Nanobody variants against a C4-type zinc ribbon domain-containing protein

A phenylalanine on a helix, surrounded by aliphatic side chains and glutamates, marks the binding site on this C4-type zinc ribbon domain-containing protein from a candidate division WOR-3 bacterium. The binder is a 125-residue nanobody. All structures and binding outcomes described here come from computational prediction, not from measurement.

Target sequence: MNPTLELLRALEEFDMIIRDLQRPDYKKLGFAMGKNVVLFLKSVEEEREKIRKKIDKNLLAEYDRIKKRYGERVVVQVVKDFCGGCYVKLPSGIAARCQNEILTCPHCGRFLYRIK

Starting nanobody sequence: DVQLVESGGGLVQPGGSLRLSCAASGRTFSLRAMGWFRQAPGKEREFVVAIALGVSIGDAVSLEGRFTISRDNAKNTVYLQINSLRPEDTAVYYCASPRRLLVLPMNRPENYGYWGQGTLVTVSS

In silico complex, binder last:
């Protein structure tokens, strides 16, 4: 998988953790509250910023734009040539290339990845 | 896809120390949460300690300060330092990681998708 695409996936996972910890029911996640939570949140934010600094500015701007529009599932898997975010069939050229190239869905703009 | 391989187990005397290693494959190791579990004969798998983004997460009652997790990102390796070993520490020790980089809570085996084969630690006099 393209290293930059791995960074984009990691960024989204960290964004998801931050969102989950902001929910009123975060205690149901089994996380012990206290100073360890404060240290953990600080570490998540610091690593998120380090990840962002490693990503090309244009790609990061597209990530942020898509995240603002949809809130989640900014980086999605291609499933049977369909976009995993909007579920529209992808052009065959895009579906074949997204394993090695950083490509976006022409319909919704989400970043695409393919594991297999 | 992450592969985990533990090493460093063996026979030790009570009061001794042992450092277990877990070599991990894959990219983004520095961001990946890692945990140690153990399973004594006839018992269920038990959470020992985990590390996420440089923060150690453990059960203070179970540790008494005897178990320390650390990581070396340059070597893609996680360590478990076990001090003041006791016979009840005899178990197969497993390194594990969630399928995502990070999942909460970290003390539940069902949140872990990648597991090593385990390394046996035997404490006897």

Residues are numbered sequentially along each chain, not by an antibody scheme. In the starting complex, the binder's L31 in CDR1 and L53 in CDR2 both rest on the target's F14 and E47. CDR3 runs from the target's A10 and E13, past I17 and F40, to L29 and F31. Each variant is made from the working design, the best one so far, and is compared with it. Mutations always refer to the binder.

After P105→R, the binder is predicted to bind more tightly. The CDR3 proline lies against the target's L29 and G30, whereas the arginine only grazes G30. Elsewhere, the binder's L104 gains contact with the target's D20, and its M106 with F40. The benefit may therefore come from the loop settling differently once the proline's backbone constraint is removed. R105 enters the working design.

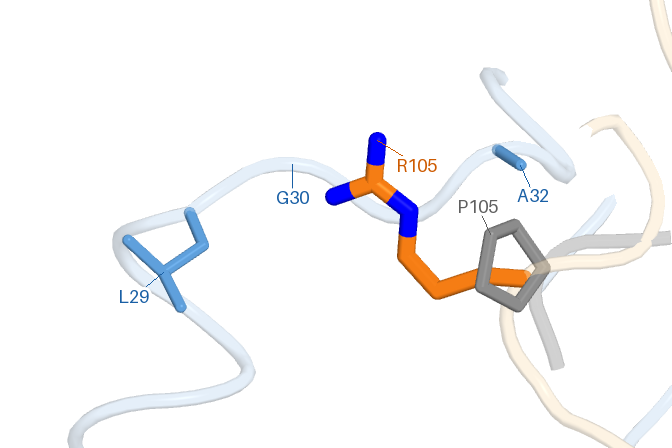
P105→R near the target's L29, G30 and A32, with the old side chain in gray, the new one in orange and target residues in blue. Throughout, dashed lines are the polar contacts of just the one model drawn; the description keeps to bonds found in a majority of the models.

Consider L31→R/M106→P. Relative to the working design, predicted affinity is raised. R31 keeps the leucine's packing on the target's F14 and E47, reaches I51 and forms a salt bridge with E47, although it also approaches the like charge of K54. Arginine plausibly suits this spot because its hydrocarbon stem can cover nonpolar surface while its tip pairs with the acid. P106 gives up the methionine's contact with the target's F40, which the binder's I57 now touches. The effects of the two mutations cannot be separated, and both are carried forward.

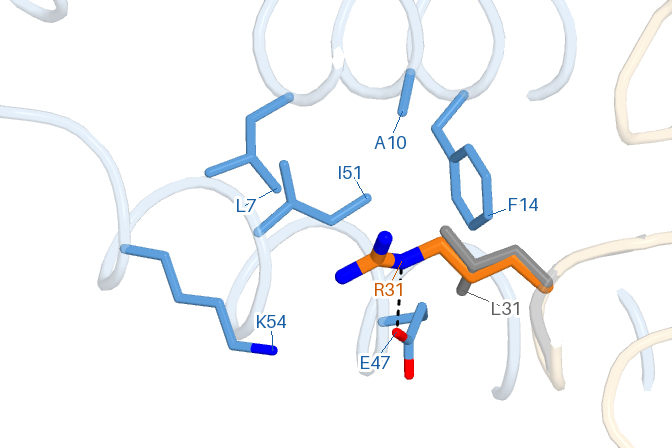
L31→R among the target's L7, A10, F14, E47, I51 and K54.

Per the model, R31→L/R105→P probably lowers affinity for the target. Restoring these starting residues removes the salt bridge to the target's E47 and the packing on I51, and the binder's L104 loses D20. Residue 105 makes only glancing contact in either form. The result supports keeping the arginines as a pair without showing which matters more, and both stay.

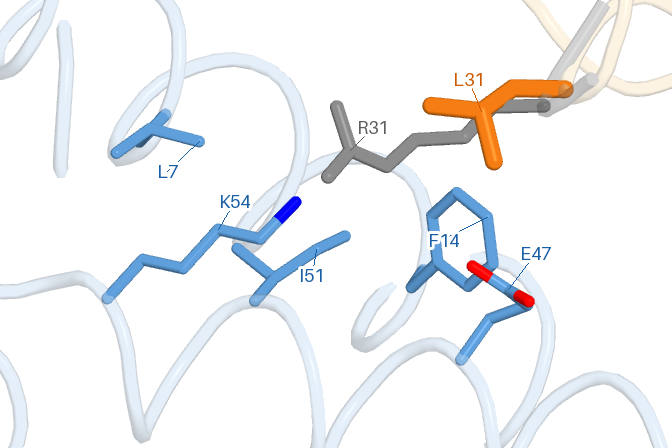
R31→L beside the target's L7, F14, E47, I51 and K54.

The L53→V variant's predicted engagement with the target fades sharply. Leucine spans the target's F14, S43, V44 and E47. Valine keeps F14 and S43 and touches F40, but loses V44 and E47. Nearby in CDR2, A52 loses the target's F40 and V55 loses N36. A shorter side chain that branches next to the backbone appears to fit this space between helices poorly, disturbing its neighbors as well. L53 is retained.

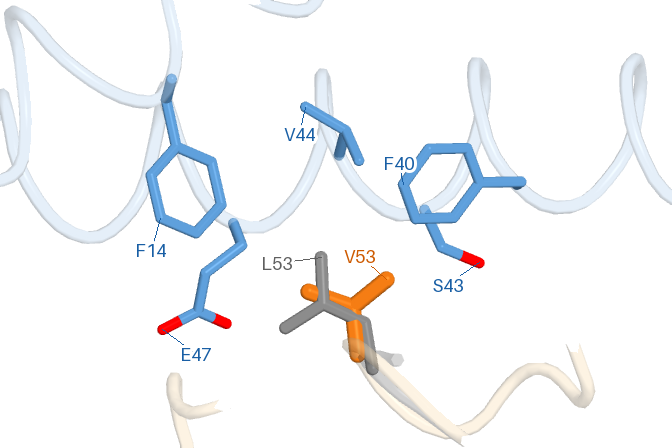
L53→V against the target's F14, F40, S43, V44 and E47.

If the binder is given R31→Y, it is expected to bind the target worse. The tyrosine packs on the target's L7, A10, F14 and I51 and hydrogen-bonds to K54, while the binder's R27 gains packing on E6. However, contact with E47 disappears, including the salt bridge. With this mutation tested alone, the inference is that the charge pair is worth more than aromatic packing and relief from the repulsion of K54. The working design keeps R31.

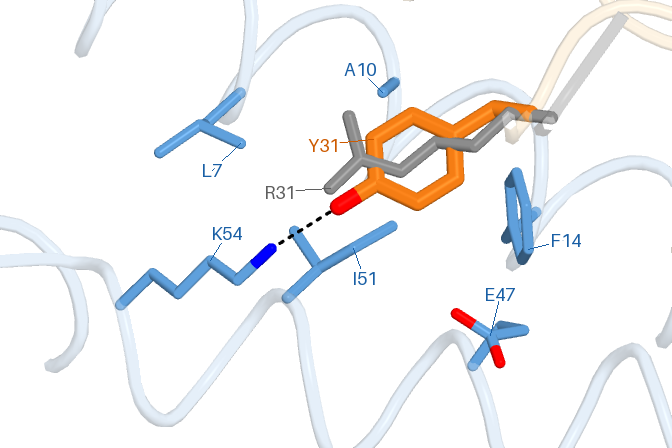
R31→Y among the target's L7, A10, F14, E47, I51 and K54.

When introduced into this binder, L53→M/L104→F is predicted to impair binding severely. M53 retains the target's F14 and E47 but loses S43 and V44. In CDR3, F104 keeps the leucine's contacts with I17, D20 and L21 and extends to Y26, L29 and F31. The wider contact does not rescue the variant. A poorer fit at 53 would agree with the valine result, but the bulky ring may also contribute, and neither mutation is kept.

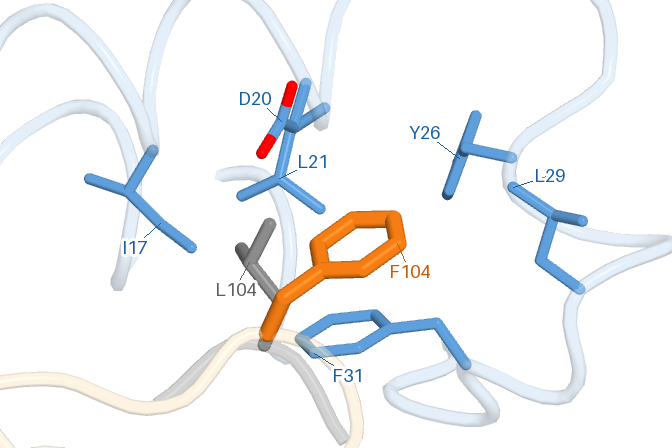
L104→F with the target's I17, D20, L21, Y26, L29 and F31.

After V103→F, the binder is predicted to bind much more loosely. V103 has no stable contact with the target, and phenylalanine merely brushes I17, so the contacts do not explain the loss. One possibility is that the ring distorts CDR3 between L102 and L104, both of which lie on the target. Valine stays.

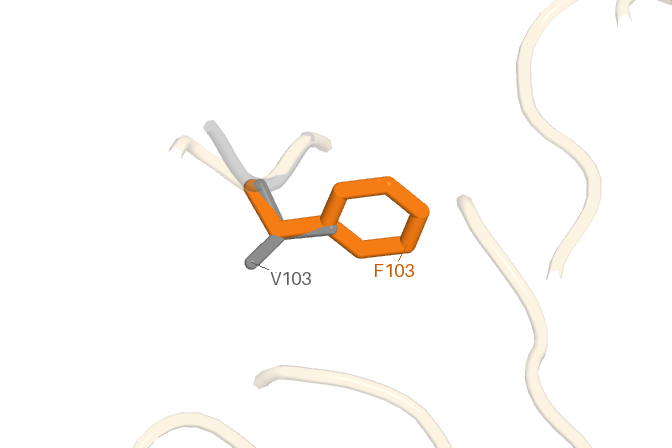
V103→F, with no target residue close enough to be drawn.

Consider A33→L/R100→T. Predicted affinity rises relative to the working design. Residue 33 in CDR1 makes no lasting target contact as either alanine or leucine, and T100 in CDR3 packs on the target's E13 as the arginine does. The only added contact is between the binder's P106 and the target's M33. The gain has no clear explanation in the mutated residues' contacts and may reflect better support of the loops. Both mutations join the working design.

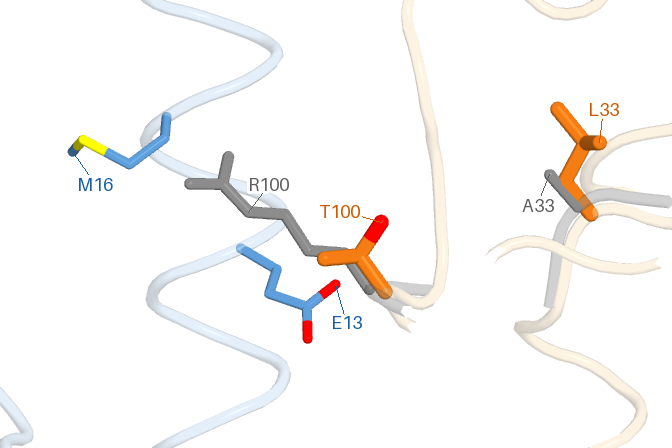
R100→T and A33→L, shown with the target's E13 and M16.

Per the model, L53→V/I57→S probably lowers affinity greatly. The variant cannot be placed on the target with confidence, so its contacts are unknown. In the working design, L53 lies against the target's F14 and V44, and I57 covers M33 and F40. Shrinking both, and making one polar, presumably strips CDR2 of much of its hydrophobic grip. The variant is dropped.

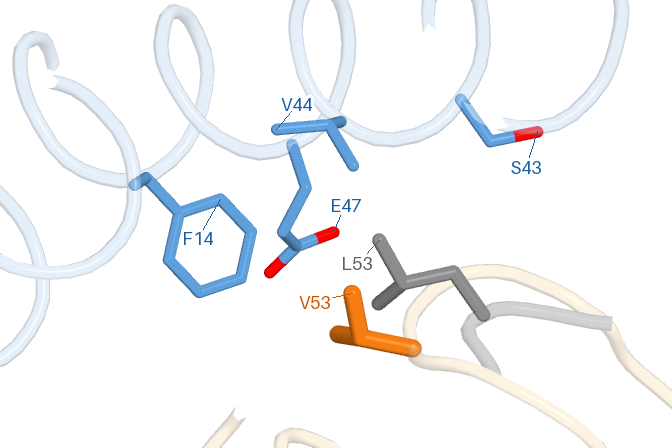
L53→V laid onto the working design's pose, beside the target's F14, S43, V44 and E47.

The L104→R/N107→H variant's computed engagement with the target weakens substantially. R104 leaves the target's I17, D20 and L21 and touches only F31, while H107 rests on A32 as the asparagine does. The binder's R105 also loses its packing on L29, and P106 loses M33. A charge on this largely nonpolar patch is the more plausible cause, despite the nearby D20, although the histidine is not tested separately. Neither mutation is adopted.

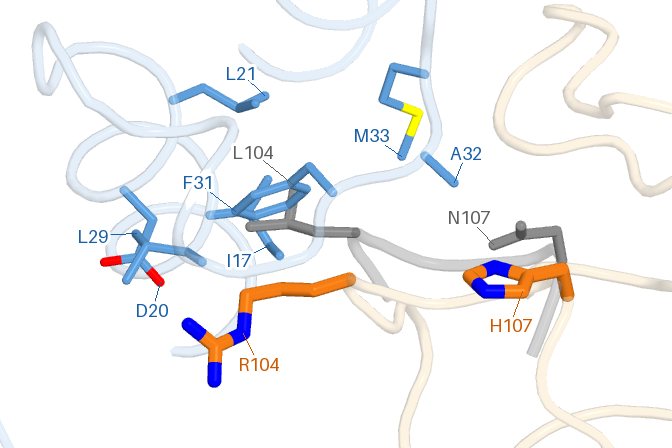
L104→R and N107→H near the target's I17, D20, L21, L29, F31, A32 and M33.

If the binder is given R31→K/L104→I, it is predicted to bind the target less well. Lysine preserves the positive charge but touches only the target's I51, losing F14 and the salt bridge to E47. I104 keeps the leucine's contacts and adds L29 and F31. The visible losses are at 31, suggesting that arginine's reach and broad charged tip matter beyond charge alone, though isoleucine may carry its own cost. The working design is unchanged.

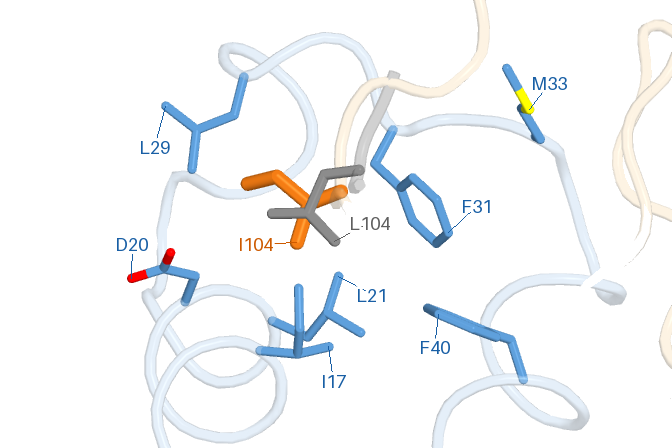
L104→I among the target's I17, D20, L21, L29, F31, M33 and F40.

When introduced into this binder, L53→V/G113→A is expected to impair binding. Here valine touches all of the leucine's target partners as well as F40, but the binder's A52 again loses F40. Residue 113 in CDR3 makes no consistent contact before or after. The drop is milder than with L53→V alone, but the working design has changed since that comparison, so alanine cannot be credited. Touching the same residues does not seem to guarantee the same fit, and both mutations are discarded.

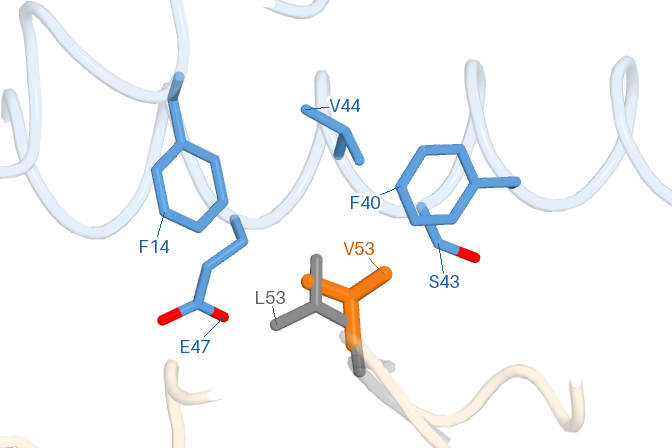
L53→V with the target's F14, F40, S43, V44 and E47.

After R27→I/V55→A, the binder is expected to bind far less tightly. I27 in CDR1 cannot replace the arginine's salt bridge to the target's E6. A55 in CDR2 loses the valine's packing on N36, L39 and F40. Neither new residue holds a stable contact, and either loss could account for the result. R27 and V55 remain.

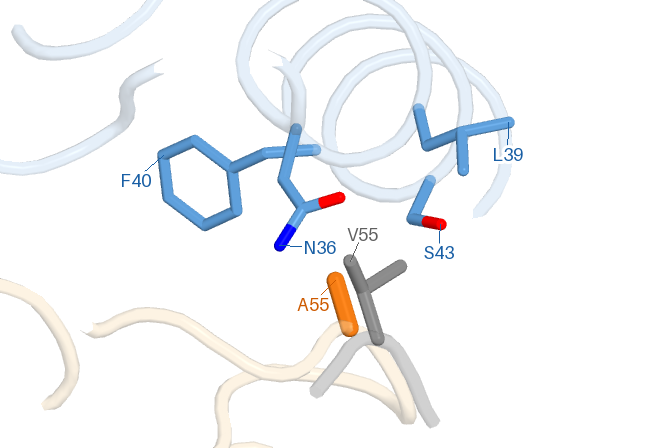
V55→A beside the target's N36, L39, F40 and S43.

Consider I57→S/N111→A. Relative to the working design, predicted affinity is much lower, and no reliable binding arrangement emerges. N111 in CDR3 has no regular target contact to lose, whereas I57 packs on the target's M33 and F40. Both variants containing S57 lack a dependable placement, which points to a need for nonpolar bulk here, although neither isolates the mutation. This variant is set aside.

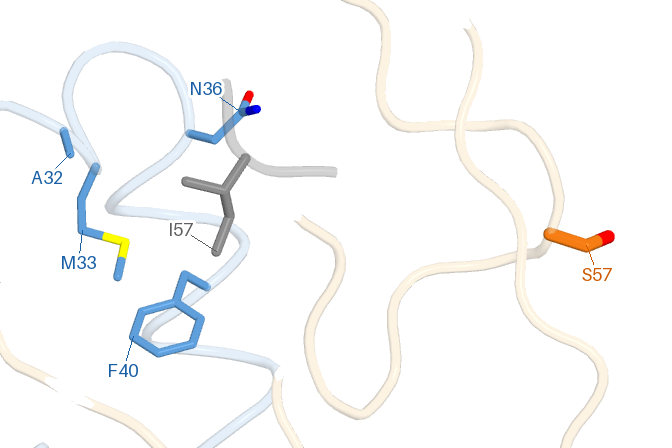
I57→S laid onto the working design's pose, near the target's A32, M33, N36 and F40.

Per the model, R105→H/P106→G probably lowers affinity for the target. In the current working design, R105 packs on the target's L29 and hydrogen-bonds to its backbone. Histidine keeps the packing but not the bond. G106 loses the proline's contact with M33 and only skims A32, and its flexibility may also loosen the loop. Neither mutation is carried forward.

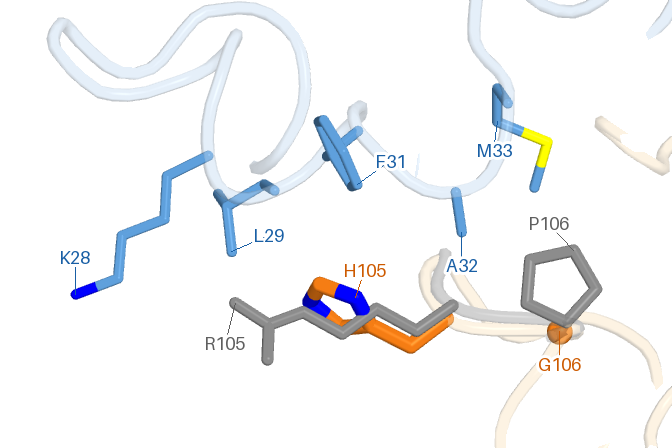
R105→H and P106→G beside the target's K28, L29, F31, A32 and M33.

The best design overall carries L31→R/A33→L/R100→T/P105→R/M106→P. It is predicted to bind far better than the starting nanobody, and its interface is modeled with confidence.

Final nanobody sequence: DVQLVESGGGLVQPGGSLRLSCAASGRTFSRRLMGWFRQAPGKEREFVVAIALGVSIGDAVSLEGRFTISRDNAKNTVYLQINSLRPEDTAVYYCASPRTLLVLRPNRPENYGYWGQGTLVTVSS

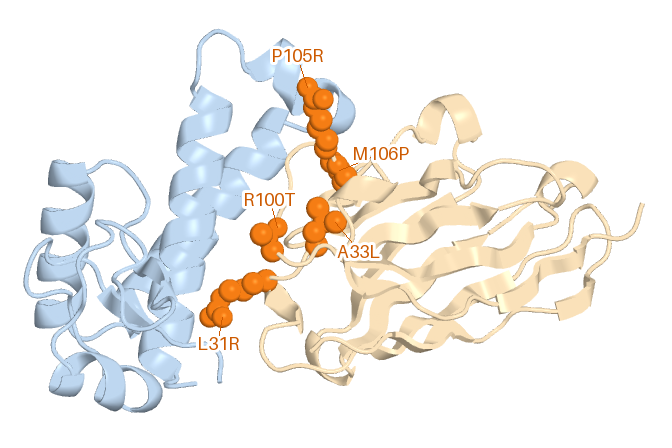
The final complex, with the target in pale blue, the binder in pale orange and side chains that differ from the start as orange spheres.

The predictions favor a binder that covers the target's F14 and F40 with aliphatic side chains and places arginines at the edges of that surface. In CDR1, arginine at 31 pairs with the target's E47 while packing on F14 and I51, and arginine at 27 pairs with E6. In CDR2, the favored residues are leucine at 53, against the target's F14 and V44, and valine at 55 and isoleucine at 57, both on F40. In CDR3, leucines at 101, 102 and 104 cover the target's helix from A10 to L21, although the first two are never varied. Arginine at 105 and proline at 106 engage the target's L29 and M33, and threonine at 100 is favored together with leucine at 33.

The clearest changes to avoid, each tested alone, are valine at 53, tyrosine at 31 and phenylalanine at 103. Evidence from paired mutations also argues against leucine or lysine at 31, methionine at 53, small or polar residues at 55 and 57, a charge or ring at 104, and glycine at 106. Broader contact alone does not bring better predicted binding on this target, where side-chain shape and well-placed charge pairs appear to matter more.